A phenylalanine on a loop of bacterial ferredoxin:thioredoxin reductase is the landmark of this site, and the starting nanobody gathers all three binding loops (CDRs) around it.

Target: MPSEKSLELIRKYVDKYLGKTGTFTHPEPEVTEAVVQGLAAHVDTLGKPLCPCRFYPDKQEEITRRTWICPCDDMQQYKYCHCMLFVSEGGLPITEYLPEDHDGRQSYGDVADPSPDKAPRCKRGK

Starting nanobody: QVQLQESGGGLVQAGGSLRLSCAASGRTFIIFPMGWFRKAPGKEREFVAAISSFGDSTYYADSVKGRFAFSRDNAKNTVYLQMNSLKPEDTAVYYCVAMKNFGLDPLEPSSYNYWGQGTQVTVSS

Folding the sequences together gives this model.
């Protein structure tokens, strides 16, 4: 079980980042809770909020890079959250800025950013 | 509250192929890691494969690596196990499984909260 300190840290981060990005948590609270628990567990074990929704060959090696440290590179570049932690109002990840061949568009279709004026300011990938 | 339904099992000659499917129903399927375990007569359940929530990470048991491919289609709430170059020792009941949490060991049966009813795969020599 993640520590209460790390859970509180992650919940505060999530609340702040939702406001910053104008994104929403998933409409089913257990989705958000599972991701929050996973992030907090990684803070406890690794010292960084490594994305919990991937299997990693070596988590200690992975945290030497920024790629999957929440908010991950895809979230910062495309406003797209692989874990569905930061989503559109209807609970789908924002896909509007993804490259056309990105798996997220194939999985979820075209999902508009509800807050295009809020950070991160994204450009369509081509 | 997730229900898993396997299909695609059957009888096949050695060297042949089968594609197992597992349809998930209920809420929140789309974000959970999933896997396949199998049980042959007289043996304990053994890990076959695991796939991450968005499908970009997979693990395989050494005995199936290179022959089996695990994929997921989250739009259809379905996962697939493509089984190629089948051998008699692959004969087993195959179970689709799902976690409800992250950070668990994909090799351990106890990591998986949801289990399907199983589908029989029989490989004749």
């Amino acid at each position: 079980m993640p520590s209460e300190k790390s859970l509180e840290l992650i919940r505060k981060y999530v609340d702040k980042y939702l406001g910053k990005t104008g994104t929403f948590t998933h409409p089913e609270p257990e989705v958000t809770e599972a991701v929050v628990q996973g992030l907090a567990a990684h803070v406890d074990t690794l010292g960084k909020p490594l994305c919990p929704c991937r299997f990693y060959p070596d988590k200690q090696e992975e945290i030497t890079r920024r790629t999957w440290i929440c908010p991950c590179d895809d979230m910062q570049q495309y406003k797209y959250c692989h874990c569905m932690l930061f989503v559109s109002e209807g609970g789908l990840p924002i896909t509007e800025y993804l490259p056309e061949d990105h798996d997220g568009r194939q999985s979820y279709g075209d999902v508009a950013d509800p807050s295009p004026d809020k950070a991160p300011r994204c450009k369509r990938g081509k | 509250q997730v229900q898993l339904q396997e299909s695609g099992g059957g009888l096949v000659q050695a060297g042949g192929s089968l594609r197992l499917s597992c349809a998930a129903s209920g809420r929140t399927f789309i974000i959970f890691p999933m896997g396949w375990f199998r049980k042959a007569p007289g043996k304990e359940r053994e890990f076959v494969a695991a796939i991450s929530s968005f499908g970009d990470s997979t693990y395989y048991a050494d005995s199936v690596k290179g022959r089996f491919a695990f994929s997921r289609d989250n739009a259809k709430n379905t996962v697939y196990l493509q089984m190629n170059s089948l051998k008699p020792e692959d004969t087993a009941v195959y179970y689709c499984v799902a976690m409800k949490n992250f950070g668990l060991d994909p090799l351990e049966p106890s990591s998986y909260n949801y289990w399907g009813q199983g589908t029989q795969v029989t490989v004749s020599s």

That residue is target Phe55, surrounded by binder Pro33, Ala50, Ser52, Ser57, Tyr59 and Pro106. Numbering is sequential along each chain and follows no antibody scheme. Every structure and every verdict on binding here is computed, not measured. All mutations are in the binder, and each mutant is compared with the template, the best design so far.

## Mutant 1

What does N101D do in CDR3, where Asn101 has no lasting contact with the target?

Prediction: Affinity is about the same. Asp101 finds no partner either, which may explain why the charge matters little, although binder Thr28 slips off target Glu28 and Val31. The starting design remains the template.

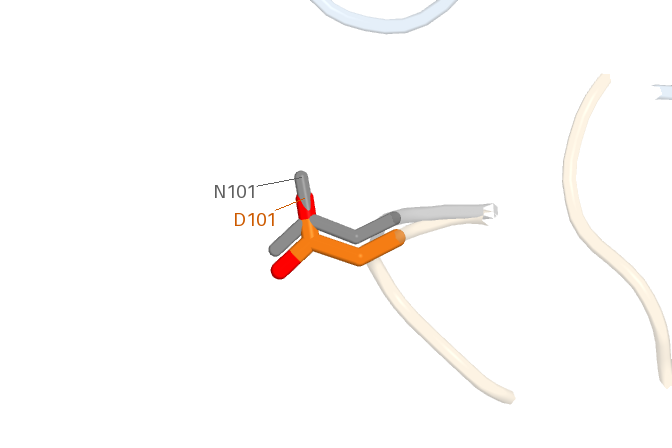
N101D, with the old side chain gray and the new orange; target residues, blue in close-ups, are too distant to appear. Each close-up shows one of several predicted models, with close polar atoms joined by dashes; the text counts only contacts that most of the models share.

## Mutant 2

Binder Arg27 forms a salt bridge with target Glu28, while binder Ser52 and Pro106 lie against target Phe55. What follows from R27H/S52L/P106V?

Prediction: This is a poorer predicted binder and is dropped. It cannot be placed reliably on the target, so a lost salt bridge or crowding around Phe55 is only a guess.

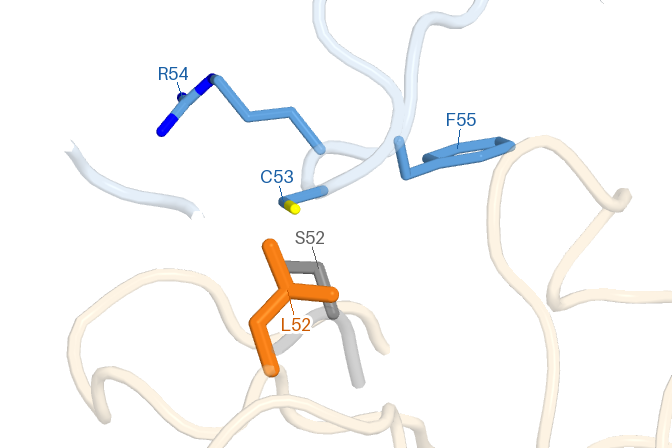
S52L beside target Cys53, Arg54 and Phe55.

## Mutant 3

Gly103 in CDR3 makes no consistent target contact. What if G103F gives it an aromatic ring?

Prediction: The mutant scores level with the template, which stays. Phe103 reaches Ala41 on a target helix, but that contact apparently adds little.

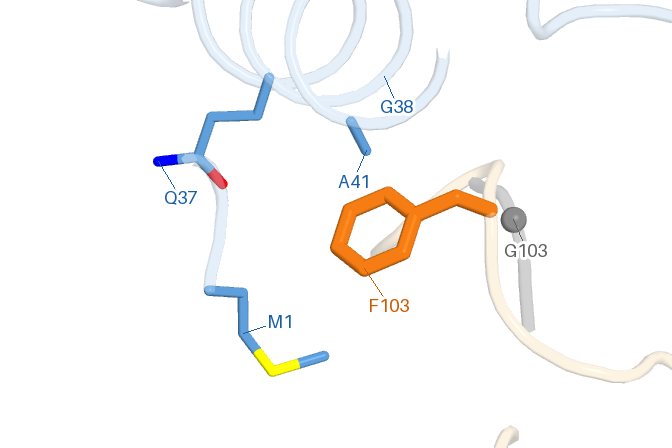
G103F with target Met1, Gln37, Gly38 and Ala41.

## Mutant 4

Phe102 in CDR3 sits between the target's helical Ala34 and Val35 and its loop residues Pro52 and Cys53. How does F102L fare?

Prediction: Predicted affinity rises, and this mutant becomes the template. Leu102 keeps Ala34, Val35 and Pro52 but releases Cys53, while binder Phe54 gains target Cys83. A smaller, branched hydrophobic side chain may fit more comfortably between helix and loop.

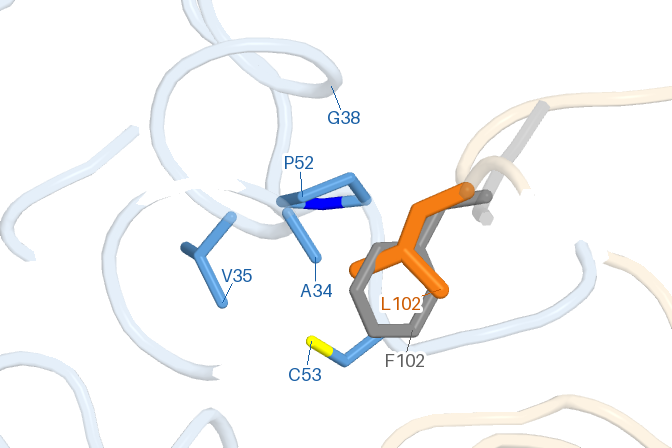
F102L among target Ala34, Val35, Pro52 and Cys53.

## Mutant 5

Does L104G matter, given that Leu104 in CDR3 has no regular partner on the target?

Prediction: Hardly, and the template is unchanged. Gly104 also stays clear, and binder Met99 loses contact with target Phe55. The leucine seems to contribute little to the interface.

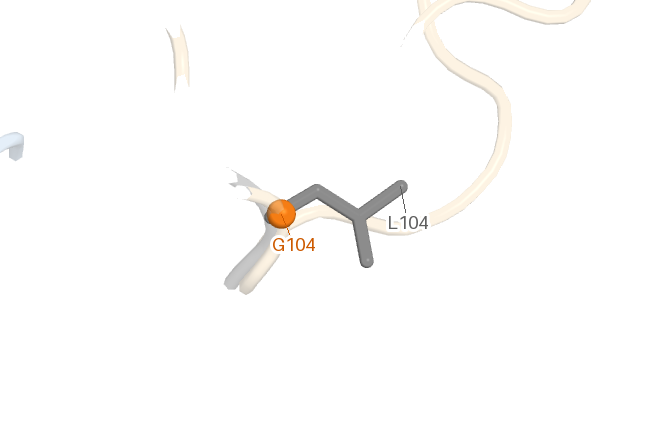
L104G, with no target residue near enough to draw.

## Mutant 6

Binder Pro33 touches target Phe55, Leu102 meets target Ala34, Val35 and Pro52, and Gly103 now makes a backbone hydrogen bond to target Lys59. What comes of P33V/L102Y/G103P?

Prediction: The mutant scores below the template and is set aside. Val33 retains Phe55, but Tyr102 trades Val35 and Pro52 for target Gly38, and Pro103 loses the Lys59 bond. A bulky, more polar ring or a stiffened backbone could be responsible.

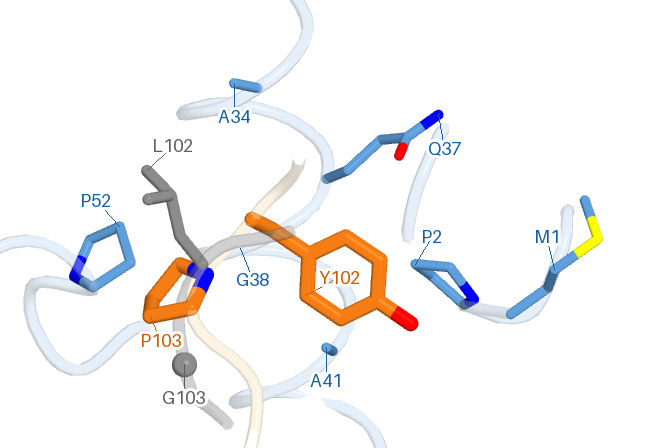
L102Y/G103P near target Ala34, Gly38, Ala41 and Pro52.

## Mutant 7

In CDR2, Ile51 grazes target Phe55, Ser52 rests against it, and Ser52 and Ser57 hydrogen-bond to the target backbone at Cys53 and Phe55, respectively. What does I51Q/S52Y/S57W bring?

Prediction: Predicted affinity falls, so the template stays. Gln51 is unengaged, while both new rings reach target Cys53 and Arg54. The serines' hydrogen bonds vanish, binder Pro33 and Ala50 leave Phe55, and binder Asp56 loses its salt bridge to Arg54. The added bulk probably disturbs a close fit around the target loop.

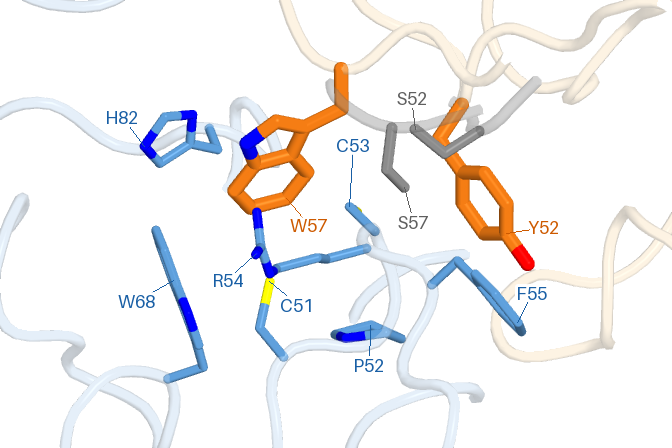
S52Y/S57W with target Cys53, Arg54, Phe55, Trp68 and His82.

## Mutant 8

Binder Ala50 contacts target Phe55, Asp56 pairs with target Arg54 and His82, and Gly103 bonds to target Lys59. Where does A50G/D56E/G103D land?

Prediction: It scores about even with the template and is not adopted. Gly50 only brushes Phe55, Glu56 keeps His82 without the Arg54 salt bridge, and Asp103 keeps Lys59 while adding target Ala41. Gains and losses may cancel.

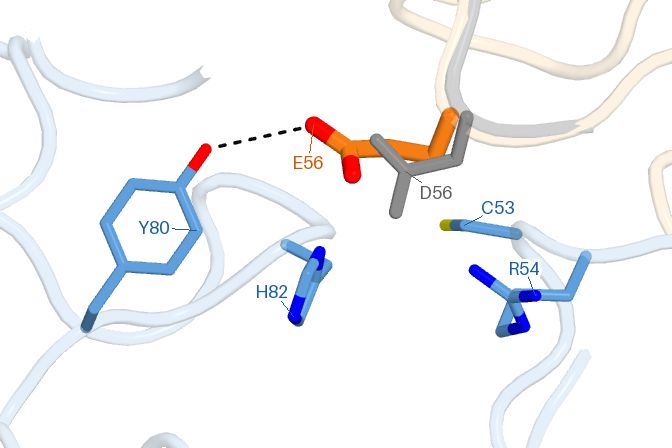
D56E beside target Cys53, Arg54, Tyr80 and His82.

## Mutant 9

Ser53 in CDR2 lies against target Cys53. What is the effect of enlarging it with S53L?

Prediction: Expected affinity hardly moves, and the serine stays. Leu53 touches the same cysteine, so its extra carbons seem to find nothing new. Binder Ser57 gains target Arg54, while binder Ser52 and Met99 lose target Phe55.

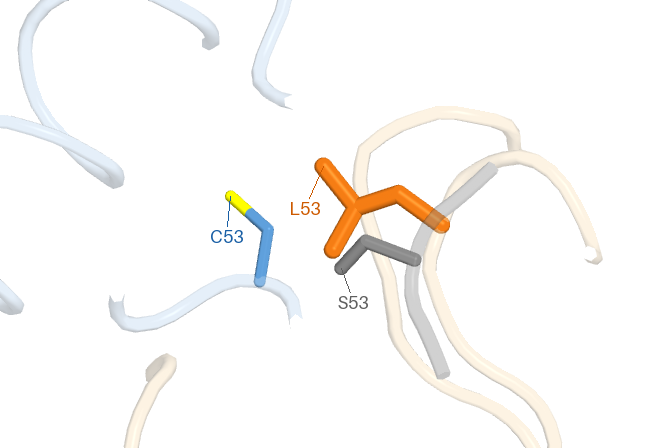
S53L next to target Cys53.

## Mutant 10

What about S53T, which adds just a methyl group to that serine facing target Cys53?

Prediction: The mutant is a comparable predicted binder, leaving the template in place. Thr53 only skims the cysteine. With serine, leucine and threonine faring alike, this position appears permissive.

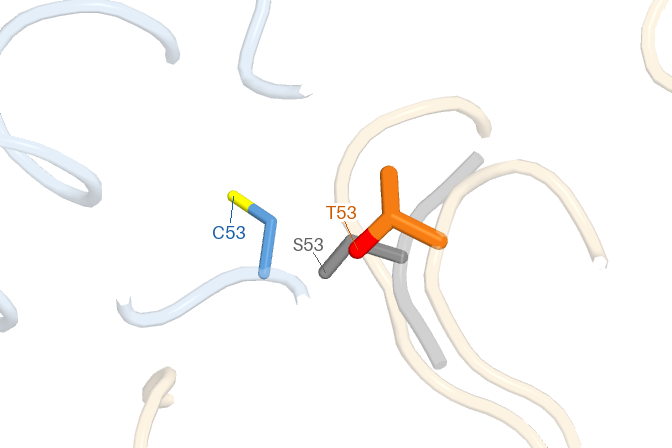
S53T next to target Cys53.

## Mutant 11

Pro33 in CDR1 touches target Phe55, Ser57 in CDR2 bonds to that residue's backbone, and Pro109 in CDR3 has no stable contact. How does P33V/S57T/P109E compare?

Prediction: It scores above the template and replaces it. Val33 holds Phe55, Thr57 keeps the hydrogen bond while also pressing against Phe55, and Glu109 stays free. Binder Ile31 gains target Ala34, and Leu102 loses target Val35. Threonine's methyl may tighten the fit, but no mutation can be credited alone.

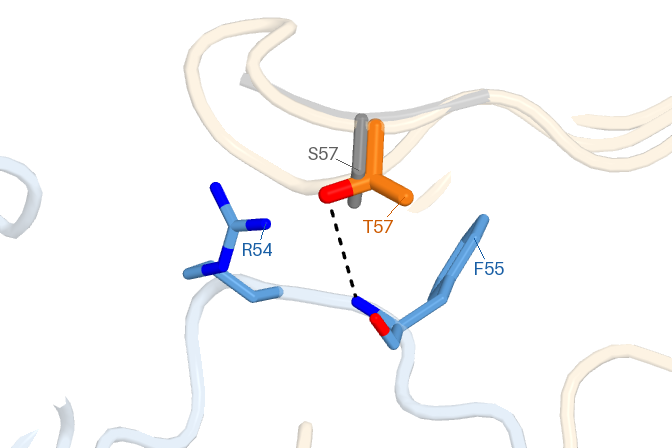
S57T with target Arg54 and Phe55.

## Mutant 12

Binder Asp56 has a salt bridge to target Arg54 and a hydrogen bond to target His82, while Gly103 now just brushes target His42 and Lys59. What happens with D56Q/G103T?

Prediction: The result is a better predicted binder and the new template. Gln56 keeps the His82 bond but gives up the salt bridge. Thr103 settles against the target helix at Gly38, Ala41 and His42, with a backbone hydrogen bond to Lys59, and binder Ser52 and Thr57 reach Arg54. The added packing plausibly outweighs the lost charge pair, though neither mutation is tested alone.

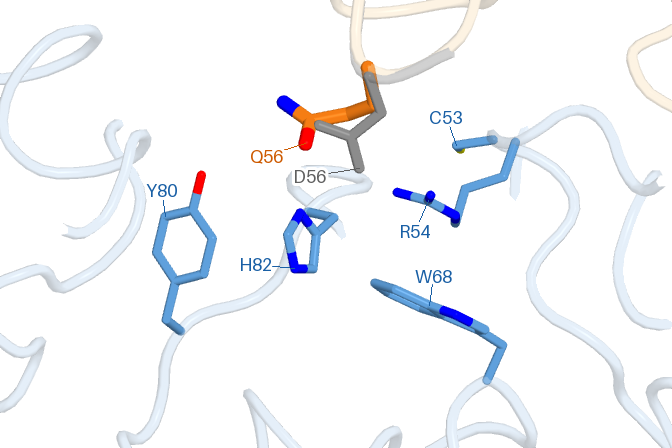
D56Q near target Arg54, Trp68, Tyr80 and His82.

## Mutant 13

Binder Ser52 adjoins target Arg54 and Phe55, and binder Phe54 covers target Cys53, Cys83 and Met84. What does S52R/F54V do to this part of CDR2?

Prediction: Predicted affinity falls sharply, and the mutant is discarded. No trustworthy arrangement of the complex emerges. Arginine might crowd the loop and repel target Arg54, while valine may be too short to cover the sulfur-rich patch.

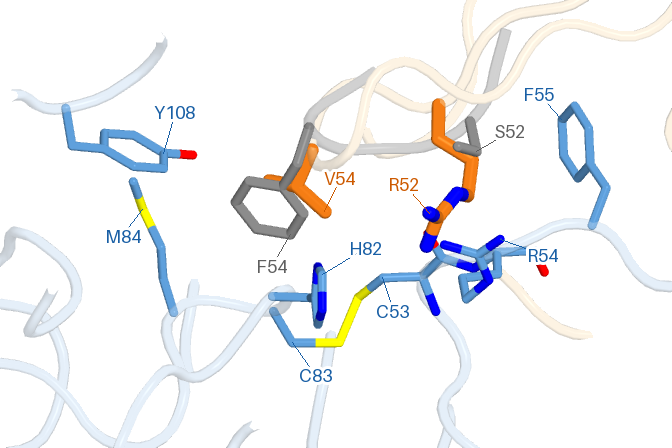
S52R/F54V overlaid on the template's pose, with target Cys53, Arg54, Phe55, Cys83 and Met84.

## Mutant 14

Binder Gln56 hydrogen-bonds to target His82, and Lys100 in CDR3 forms a salt bridge with target Glu30. How does Q56D/K100S turn out?

Prediction: It scores below the template and is not kept. Asp56 regains the salt bridge to target Arg54 but lacks the His82 bond, and Ser100 loses Glu30. Binder Arg27 and Thr28 also lose their bonds to target Glu28 and Glu30. A weaker hold on this acidic patch is a plausible cause, although position 56 may contribute.

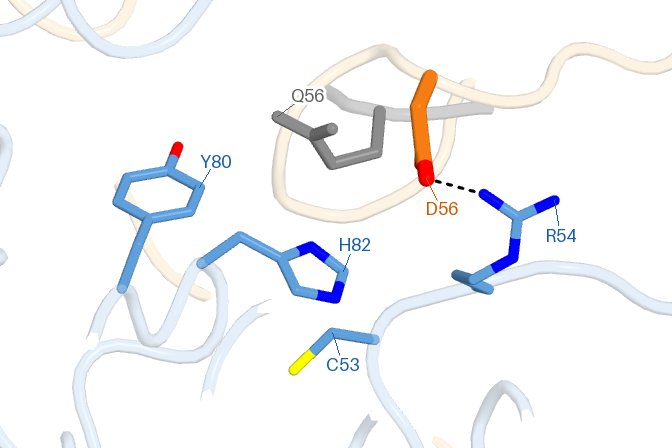
Q56D beside target Cys53, Arg54, Tyr80 and His82.

## Mutant 15

Binder Val33 contacts target Phe55, and Leu102 contacts target Ala34 and Pro52. What if V33P/L102F restores both starting residues?

Prediction: This is a much poorer predicted binder, so the template stands. Pro33 still meets Phe55 and Phe102 adds target Val35 and Cys53, yet binder Lys100 loses target Glu30 and Thr103 loses target Ala41. The larger ring may displace its CDR3 neighbours, consistent with the earlier F102L result, but proline's share is unknown.

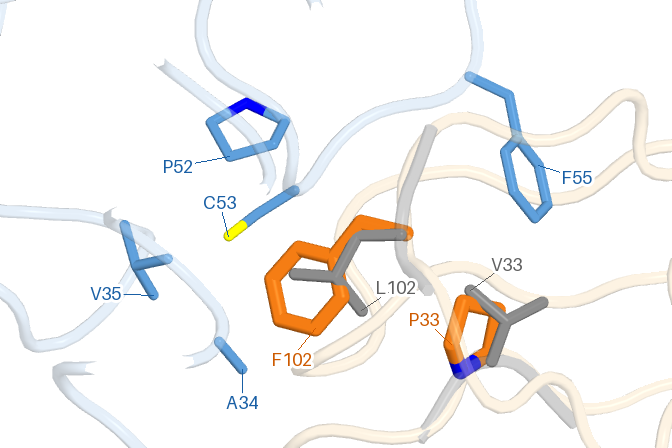
V33P/L102F with target Ala34, Val35, Pro52, Cys53 and Phe55.

## Mutant 16

Binder Thr28 hydrogen-bonds to target Glu30, Ile30 touches target Met84, and Ala50 touches target Phe55. What results from T28E/I30L/A50N?

Prediction: The mutant scores far below the template and is dropped. Leu30 and Asn50 keep those partners, but Glu28 puts a negative charge beside target Glu30, and binder Thr103 shifts off target Gly38 and His42. Repulsion is a likely contributor, and a polar asparagine against Phe55 could add to the cost.

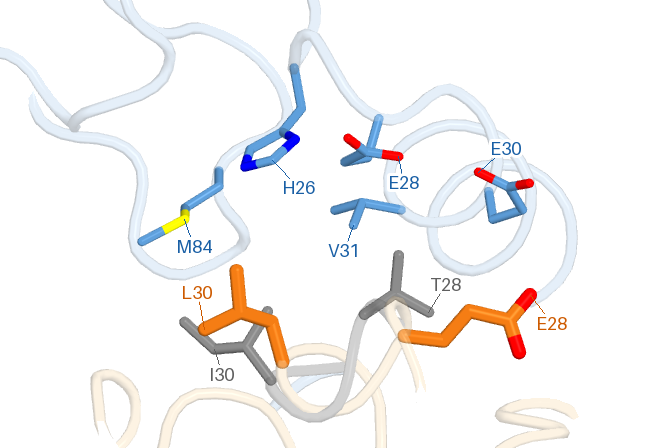
T28E/I30L near target Glu28, Glu30, Val31 and Met84.

## Mutant 17

Ile30 in CDR1 leans on target Met84. What changes with the smaller, more polar side chain of I30T?

Prediction: Modelled affinity holds roughly steady, and the template is retained. Thr30 disengages, binder Thr28 and Lys100 lose their bonds to target Glu30, and binder Phe54 leaves target Cys53. The contacts do not explain why this costs so little.

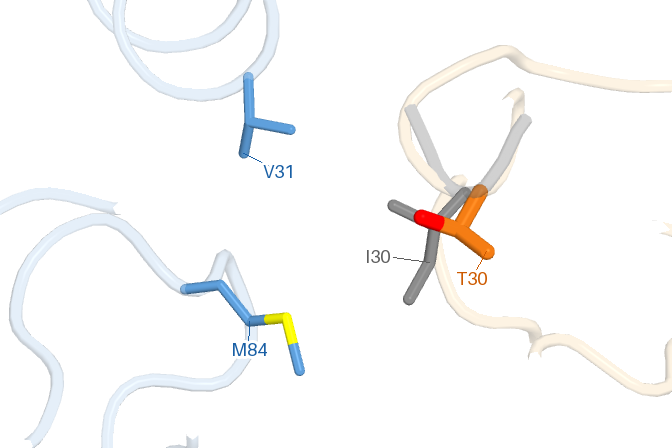
I30T with target Val31 and Met84.

## Mutant 18

Ile31 in CDR1 lies along the target helix at Glu30, Val31 and Ala34. How does I31E fare there?

Prediction: It scores on a par with the template and is not carried forward. Glu31 still touches Val31 and Ala34, and binder Phe54 gains target Val31 and Val35. That may offset the bonds that binder Arg27 and Thr28 lose to the acidic patch.

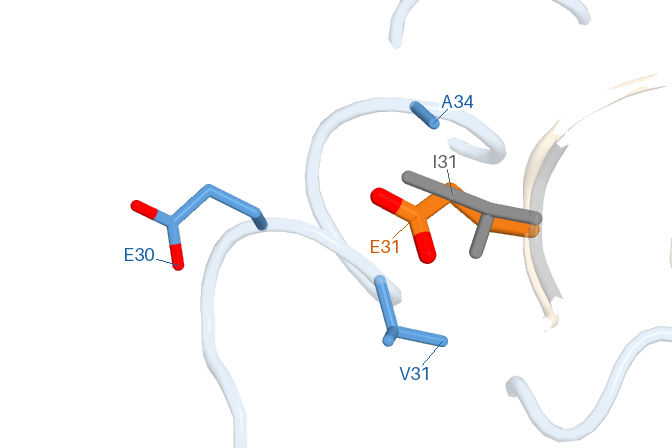
I31E beside target Glu30, Val31 and Ala34.

## The resulting design

Mutant 12 is the best overall and a far better predicted binder than the start, carrying P33V/D56Q/S57T/F102L/G103T/P109E.

Final sequence: QVQLQESGGGLVQAGGSLRLSCAASGRTFIIFVMGWFRKAPGKEREFVAAISSFGQTTYYADSVKGRFAFSRDNAKNTVYLQMNSLKPEDTAVYYCVAMKNLTLDPLEESSYNYWGQGTQVTVSS

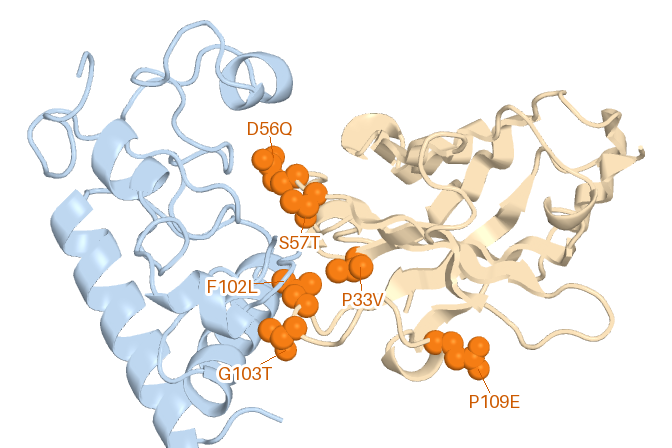
The whole final complex, with the target pale blue, the binder pale orange and side chains that differ from the start as orange spheres.

## What does this target want from a binder?

The predictions favor a snug enclosure of target Phe55, built from compact binder residues (Val33, Ala50, Ser52, Thr57 and Pro106) together with Tyr59. Thr57 and Tyr59 also hydrogen-bond to the target loop's backbone. Nearby, the preferred design places aromatic Phe54 over target Cys53, Cys83 and Met84, and offers Gln56 as a hydrogen-bond partner for target His82.

In CDR3, leucine over phenylalanine at 102 is the only gain traced to a single mutation. Thr103 appears to suit the adjoining target helix. Binder Arg27, Thr28 and Lys100 complement target Glu28 and Glu30, although their bonds are sometimes lost without a predicted penalty. Binder positions 30, 31, 53, 101 and 104 tolerate the single mutations tried.

The warnings come from combined mutations, so they are less certain. The predictions disfavor designs with bulky residues at binder positions 52 and 57, a small one at 54, an aromatic ring at 102, an acid at 28, or no positive charge at 100.